# Designing a minibinder for an AsnC-family regulator

The target is a bacterial transcriptional regulator of the AsnC family.

Target sequence: MSVLDDTDLKLLRILQKDSTLSNKELAFQLHKSIPAIHERVKKLKAQGYIKRTVAILDRHRIGMGLISFSQVFLKAHTADVLNEFEREVAKFPEVMECYQMAGSYDFMLRIATRDMDAYHQFLRHKLSVLPHVSTVQTYFVLSETKSETAYPL

Starting binder: DEVIEEAEELIEEIEEIAEELQEADEDEAEELEDEAFKKLRKLYDLLEKNKIKNAYIILTRNLDDKGQPLIVQAKLV

A model of the two together, with the target as the first chain:
Amino acid sequence: MSVLDDTDLKLLRILQKDSTLSNKELAFQLHKSIPAIHERVKKLKAQGYIKRTVAILDRHRIGMGLISFSQVFLKAHTADVLNEFEREVAKFPEVMECYQMAGSYDFMLRIATRDMDAYHQFLRHKLSVLPHVSTVQTYFVLSETKSETAYPL
Amino acid sequence: DEVIEEAEELIEEIEEIAEELQEADEDEAEELEDEAFKKLRKLYDLLEKNKIKNAYIILTRNLDDKGQPLIVQAKLV
């Protein structure tokens, strides 16, 4: 990967907050030519600094009313057991995020379901049937003050 | 007030079911779990609808223990 210069950092700062801006608008804001911006954005994508572009949805408007966090304790901590858990959890669309933790529990899951009934079915039929899981402890989100995708650049 | 009383009643009912779950066999546990989640749904909806933030609901599933019990903790703080 090439070293990011100041213009590259400014592009990343802008684009992570609003990826709908045209190369023309970006060029105007950064005092660069349109072709120069085009080439920089292309490079940033090709080099993996910009992974993908997606819409951010309002979960309440689409009826995804429940966010929960599950702490998962496994029976064993060999590489095979950890990798198997990760592969299986990755298949579940309910699991928005899965983090391996350096702590008393092995994984933290951020889970989205429509409601408590859907969470119950997920727990019973998907999460609780995974091999090598010892304990699942789940907390339900009552309020979401801040949820940012933009890094503090 | 009436919302707080309703939430506390639901919590007491959930705690009673949680105690029964600790002694339940496999068939009893499934039925009790279904009942507990019906009350948890009502409690969560009540808290969210009324914007009650001084509360928690914690579920623990112990898969190593006989019967794979569900432990439910709910409280207004």

All structures and outcomes here are computed predictions, not laboratory measurements.

## Variant 1

Would one expect Leu40Ala with Leu63Ile to bind less well than the parent, our best binder so far?

Result: Yes, predicted binding is weaker, so the starting design remains the parent. On the binder's first strand, Ile63 reproduces leucine's contacts. On its second helix, position 40 only grazes target Met116 either way, but Glu30 and Glu33 lose contacts with target Arg124 and His120, respectively. The smaller alanine may let that helix shift.

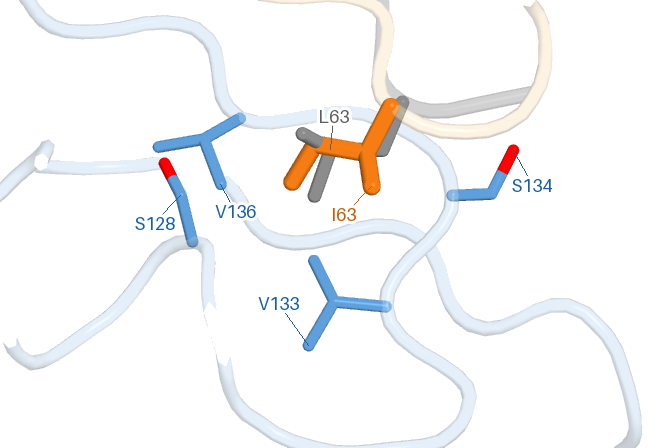
Leu63Ile near target Ser128, Val133 and Ser134, with the old side chain gray, the new one orange and target residues blue. Throughout, dashed lines are the polar contacts of just the one model drawn; a bond that most other predictions lack is treated as absent in the text.

## Variant 2

How does predicted affinity change with Lys38Asp, Arg61Val and Leu63Ile?

Result: It rises, and this variant becomes the parent. Val61, a natural strand former, keeps the backbone hydrogen bond to target Val136 and adds nonpolar contact with target Leu123. Ile63 now also rests against target Ser134, while position 38 stays off the interface. Binder Arg41 and Asp64 lose salt bridges, but closer packing plausibly compensates. No single mutation can take the credit.

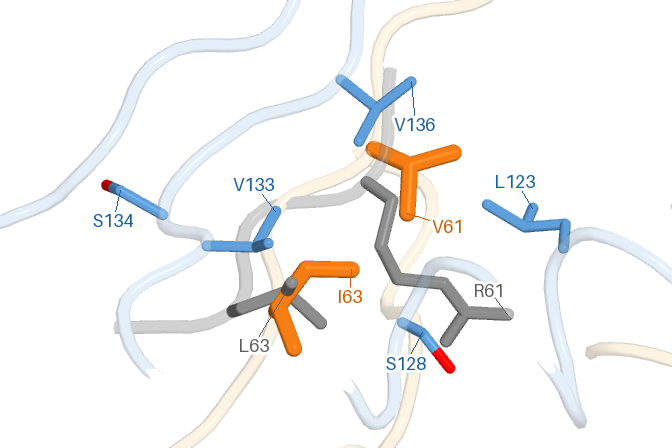
Arg61Val and Leu63Ile beside target Leu123, Ser134 and Val136.

## Variant 3

Is the Phe37Glu, Ile57Tyr, Asn62Val variant predicted to bind more or less avidly than the parent?

Result: Far less avidly, by prediction. Phe37, on the second helix, covers target Met116, Tyr119, His120 and Leu123; glutamate reaches only His120 and probably suits this largely nonpolar patch poorly. Along the strand, Tyr57 loses the backbone bond to target Phe140, and Val62 cannot hydrogen-bond to target Thr135 as asparagine does.

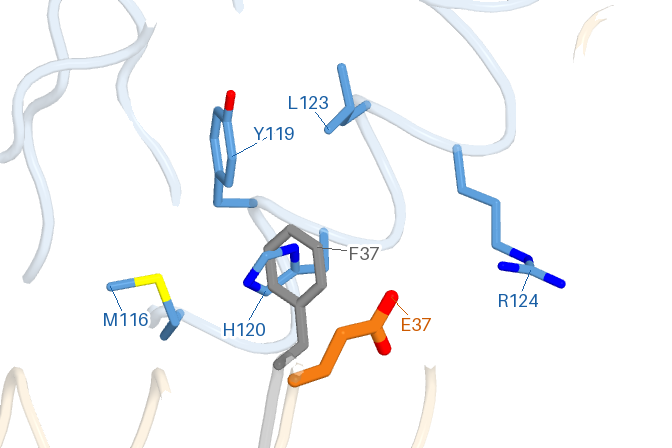
Phe37Glu facing target Met116, Tyr119, His120 and Leu123.

## Variant 4

Do Ile63Leu and Pro69Trp improve predicted binding?

Result: No, it regresses. Leu63 gives up packing against target Ser134. Pro69, on the binder's second strand, nestles against target Leu123 and Ser128, whereas tryptophan finds no lasting contact, perhaps because it is too large.

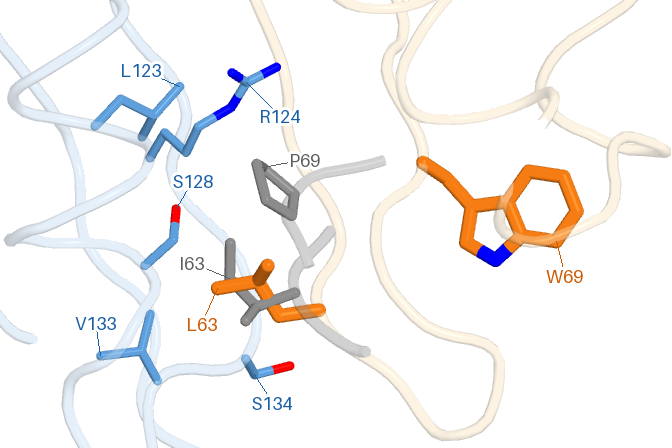
Ile63Leu and Pro69Trp near target Leu123, Ser128 and Ser134.

## Variant 5

Would Glu30Pro with Arg41Tyr lower predicted affinity?

Result: No, comparable binding is predicted, and the parent is kept. On the second helix, Pro30 trades a salt bridge to target Arg124 for a backbone hydrogen bond. Tyr41 leans on target Met116 just as arginine does. Neither original charge appears essential.

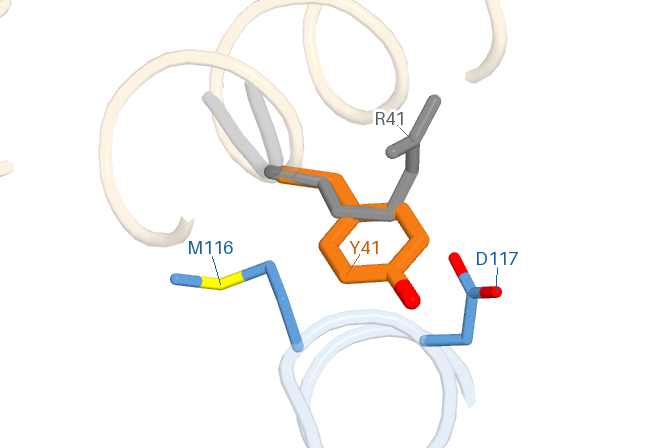
Arg41Tyr beside target Met116 and Asp117.

## Variant 6

What happens to predicted affinity with Ile57Arg and Leu59Trp?

Result: It falls sharply. The parent's Ile57 and Leu59 both pack against target Phe140, and their backbones bond to target Phe140 and Thr138, respectively. All of this disappears: Arg57 merely brushes target Tyr139, and Trp59 lies against target Gln137. Charge and bulk here seem to disrupt the pairing of binder and target strands.

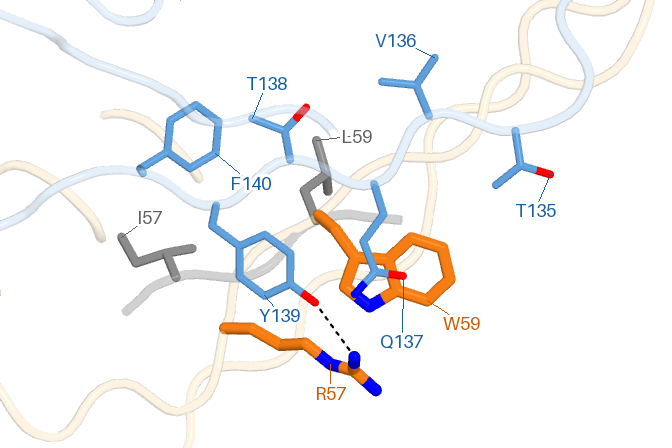
Ile57Arg and Leu59Trp along target Gln137, Thr138, Tyr139 and Phe140.

## Variant 7

Should we expect Arg41Tyr with Pro69Asp to bind more or less avidly?

Result: It is predicted to bind less avidly. Tyr41 extends its contact from target Met116 to Asp115 and Asp117, but Asp69 abandons target Leu123 and Ser128. Since Tyr41 is tolerated in variant 5, suspicion falls on putting a charge where proline meets a leucine.

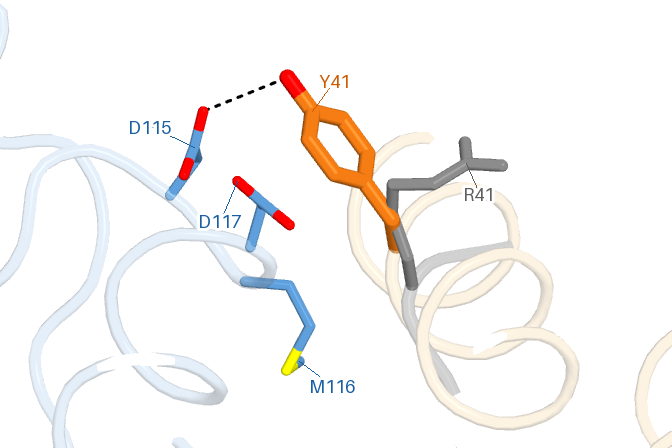
Arg41Tyr against target Asp115, Met116 and Asp117.

## Variant 8

Is Leu59Asn with Gly67Ser a predicted improvement?

Result: No, a step back. Asn59 keeps leucine's contacts, though a polar amide is probably a poorer neighbor for target Phe140. On the second strand, Ser67 loses glycine's backbone hydrogen bond to target Ser128, possibly because that bond needs glycine's flexibility.

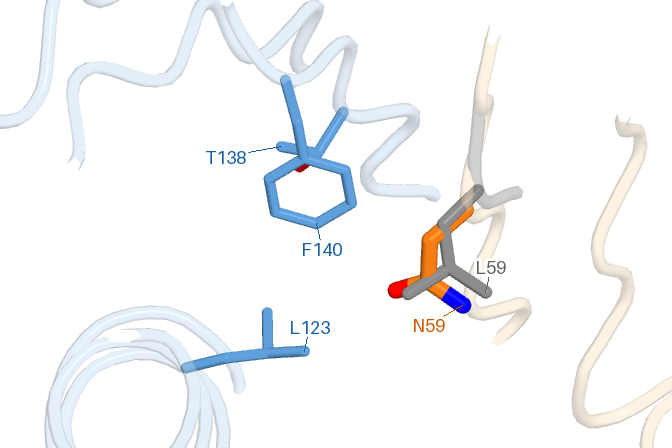
Leu59Asn near target Thr138 and Phe140.

## Variant 9

Would one expect Glu33Gln, Lys53Thr and Leu59Asn to weaken binding?

Result: Yes, predicted binding is much weaker. Glu33, on the second helix, hydrogen-bonds to target His120 and forms a salt bridge with target Arg124; neutral glutamine hardly reaches either. Loop position 53 stays marginal and Asn59 retains its contacts, so the lost charge is a likely contributor, alongside the polarity at 59.

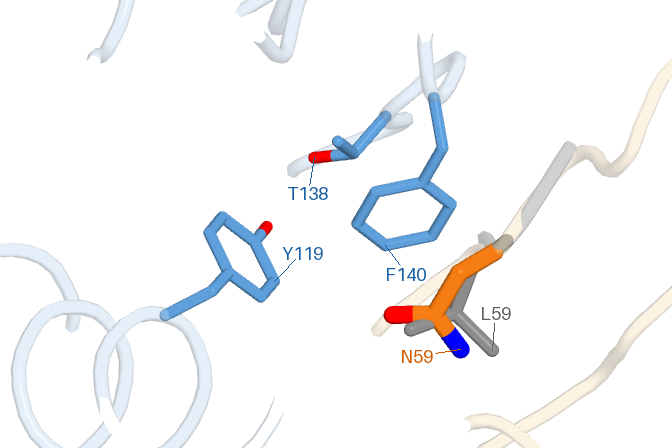
Leu59Asn beside target Tyr119, Thr138 and Phe140.

## Variant 10

How does predicted affinity respond to Leu40His, Leu59Ile and Asp64His?

Result: It drops steeply. Ile59 preserves leucine's contacts, His64 gains a backbone bond to target Lys75, and His40 gains a hydrogen bond to target His120. However, binder Glu33 loses its hold on that histidine, and binder Glu30 its salt bridge. His40 may displace a better partner while bringing polarity between target Met116 and Phe140.

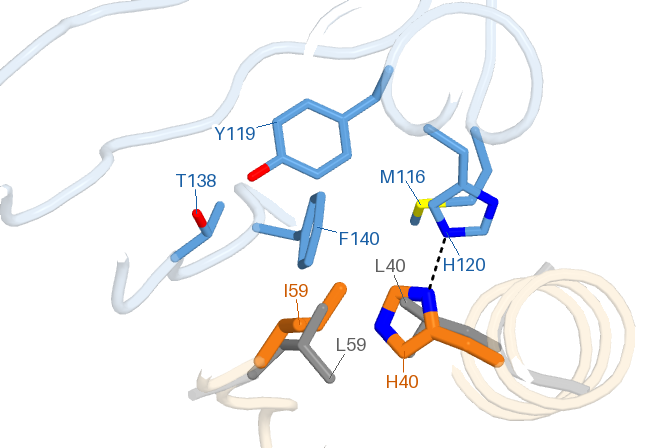
Leu40His and Leu59Ile near target Met116, His120 and Phe140.

## Variant 11

Do Leu40Phe, Tyr44Ile and Val61Tyr make the modelled binding more or less avid?

Result: Much less avid in the model. Tyr44, on the second helix, packs against target Leu66, Met116, Phe140 and Leu142 and hydrogen-bonds to the backbone of target Val141. Isoleucine, shorter and without a hydroxyl, keeps only Phe140. Phe40 loses target Phe140, while Tyr61 keeps valine's contacts, so the cost probably arises on the helix.

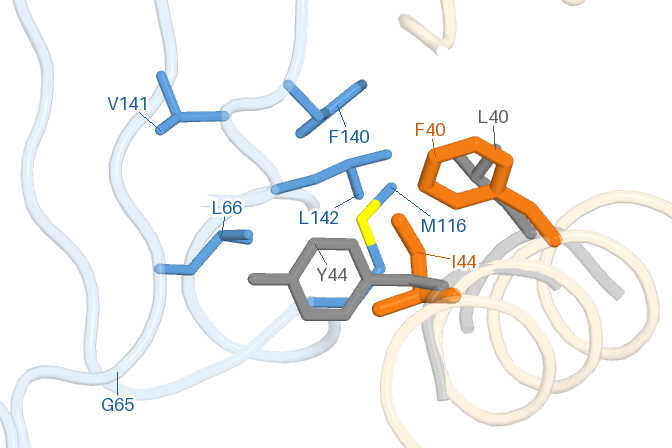
Leu40Phe and Tyr44Ile among target Leu66, Met116, Phe140 and Leu142.

## Variant 12

Are Phe37Asn, Ala55Leu and Asp65Lys expected to improve binding?

Result: No, a large regression is predicted. Asn37 hydrogen-bonds to target His120 but uncovers target Met116, Tyr119 and Leu123, and binder Glu33 loses His120. Loop positions 55 and 65 have little contact to lose. A hydrogen bond seems a poor exchange for the phenyl ring's coverage.

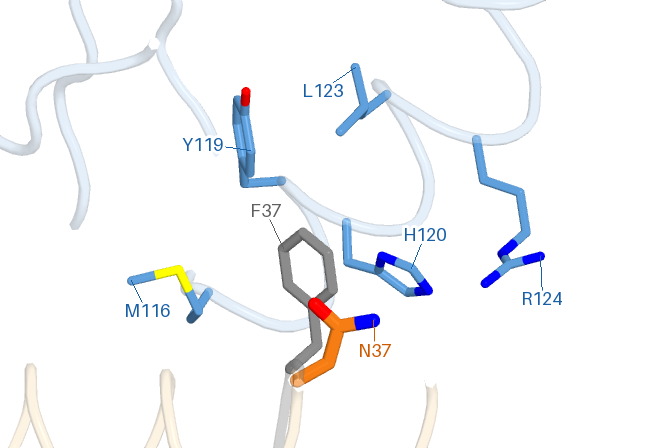
Phe37Asn facing target Met116, Tyr119, His120 and Leu123.

## Variant 13

Would one expect poorer binding with Glu33Lys, Phe37Tyr and Ile58Phe?

Result: Yes, poorer binding is predicted. Lys33 leaves target His120 and Arg124, as like charges on lysine and arginine would suggest. Tyr37 touches only His120, so even an added hydroxyl may be unwelcome. On the strand, Phe58 keeps isoleucine's contacts with target Gln137 and Tyr139.

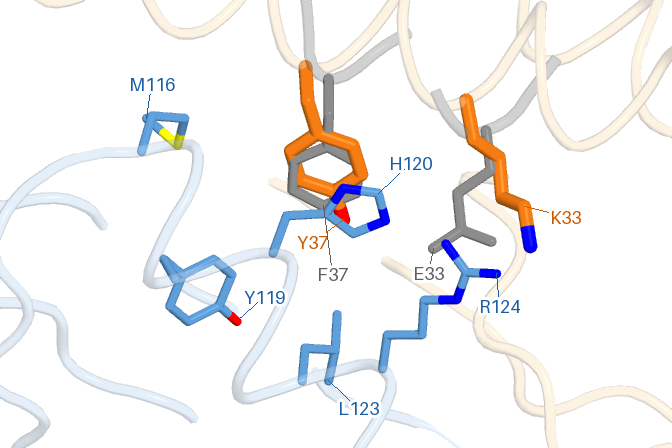
Glu33Lys and Phe37Tyr near target His120 and Arg124.

## Variant 14

What do Leu40Phe, Tyr44His and Asp65Ala do to predicted affinity?

Result: It falls a long way. His44 retains target Leu66 and Met116 but loses Phe140, Leu142 and the bond to Val141, suggesting that a smaller ring cannot span this site. Phe40 again misses target Phe140. Ala65 gives up only a glancing contact.

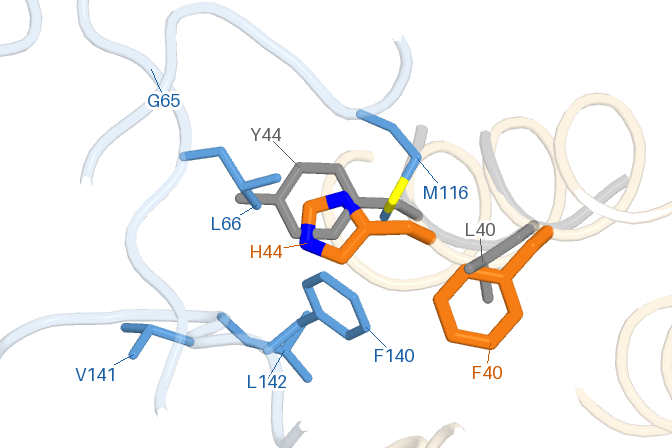
Leu40Phe and Tyr44His near target Leu66, Met116, Phe140 and Val141.

## Variant 15

Is the Leu40Met, Gln68Arg variant predicted to bind more or less avidly?

Result: More avidly, by prediction, and it becomes the parent. Met40 touches target Met116 and Phe140 as leucine does, and second-strand position 68 has no lasting contact before or after. Binder Val61 gains packing against target Val136, and binder Pro69 against target Arg124. Flexible methionine may let the surfaces settle closer, but neither mutation is tested alone.

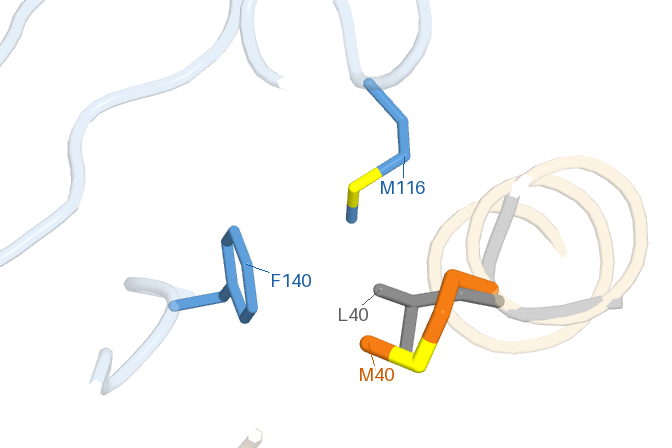
Leu40Met beside target Met116 and Phe140.

## Variant 16

Do Ile14Val, Ala18Asn and Asn62Tyr improve on this parent's predicted binding?

Result: No, it weakens. Tyr62 replaces a hydrogen bond to target Thr135 with simple packing, and binder Arg68 comes close to the like-charged target Arg124. Positions 14 and 18, on the first helix, stay away from the target, so any effect of theirs is presumably indirect.

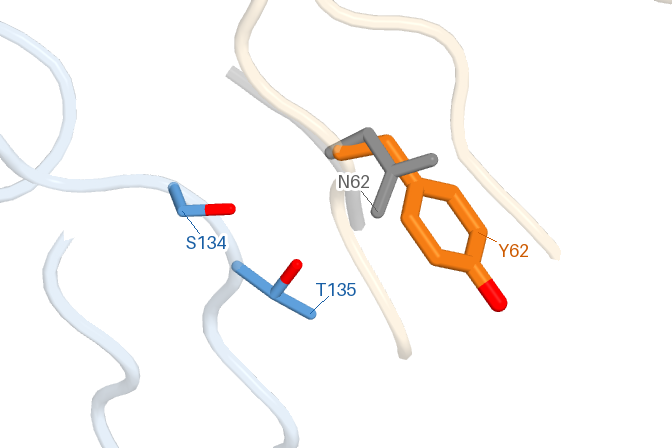
Asn62Tyr near target Ser134 and Thr135.

## Variant 17

Would one expect Glu2Pro with Gly67Leu to bind less well?

Result: Yes, predicted binding is far weaker. Position 2, on the first helix, is off the interface. Leu67 loses the backbone bond to target Ser128, as serine does, and binder Ile57, Val61 and Ile63 each shed contact. A side chain at 67 may unsettle the neighboring strand.

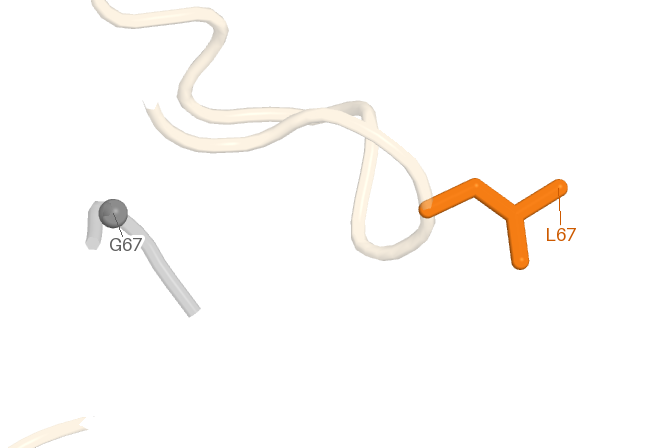
Gly67Leu, with the old binder laid onto the new pose and no target residue close enough to draw.

## Variant 18

Where does predicted affinity go with Arg41Gly, Val61Ala and Gly67Thr?

Result: It falls. Gly41 scarcely meets target Met116 and may loosen the helix. Ala61 keeps its backbone bond but no longer packs against target Leu123 and Val136. Thr67, like the other replacements for glycine, loses the bond to target Ser128.

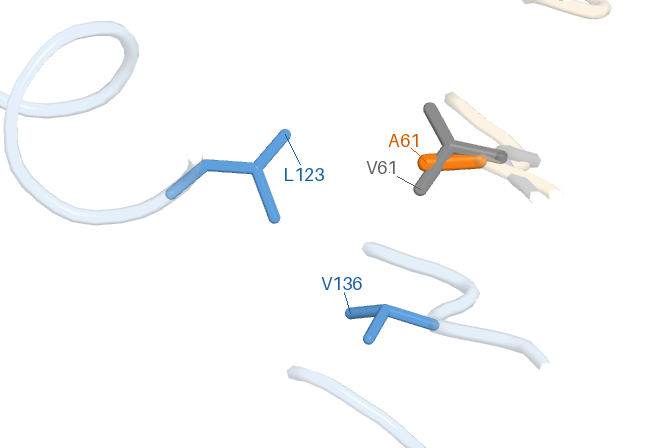
Val61Ala beside target Leu123 and Val136.

## The final design

Variant 15 is the best overall, carrying Lys38Asp, Leu40Met, Arg61Val, Leu63Ile and Gln68Arg. It is predicted to bind far better than the starting design, with a confidently modelled interface.

Final binder: DEVIEEAEELIEEIEEIAEELQEADEDEAEELEDEAFDKMRKLYDLLEKNKIKNAYIILTVNIDDKGRPLIVQAKLV

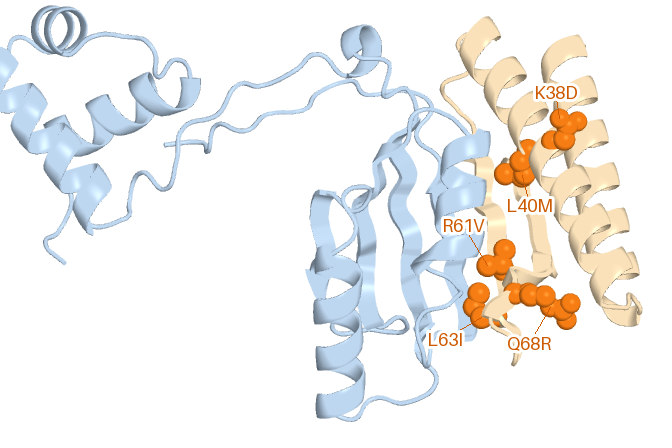
The final complex, with the target pale blue, the binder pale orange and side chains that differ from the start as orange spheres.

## What does this target want?

Because mutations always come in groups, these preferences are inferences. The predictions favor a binder strand that pairs with target Ser134 through Phe140, with aliphatic side chains at Ile57, Leu59, Val61 and Ile63, and a hydrogen-bonding Asn62. Beside it, Gly67 supplies a backbone bond and compact Pro69 fits against target Leu123.

On the binder's second helix, they favor Phe37 over the patch around target Tyr119, a flexible nonpolar Met40 against target Met116 and Phe140, and Tyr44 for both its ring and its hydroxyl. A negative charge at binder position 33 suits target His120 and Arg124, while positions 30 and 41 appear more forgiving.

The predictions argue against polar replacements at binder positions 37, 40 and 59, smaller residues at 44, charge or bulk at 57 and 69, and any side chain at 67. Above all, they disfavor gaining a hydrogen bond at the expense of well-fitted nonpolar packing.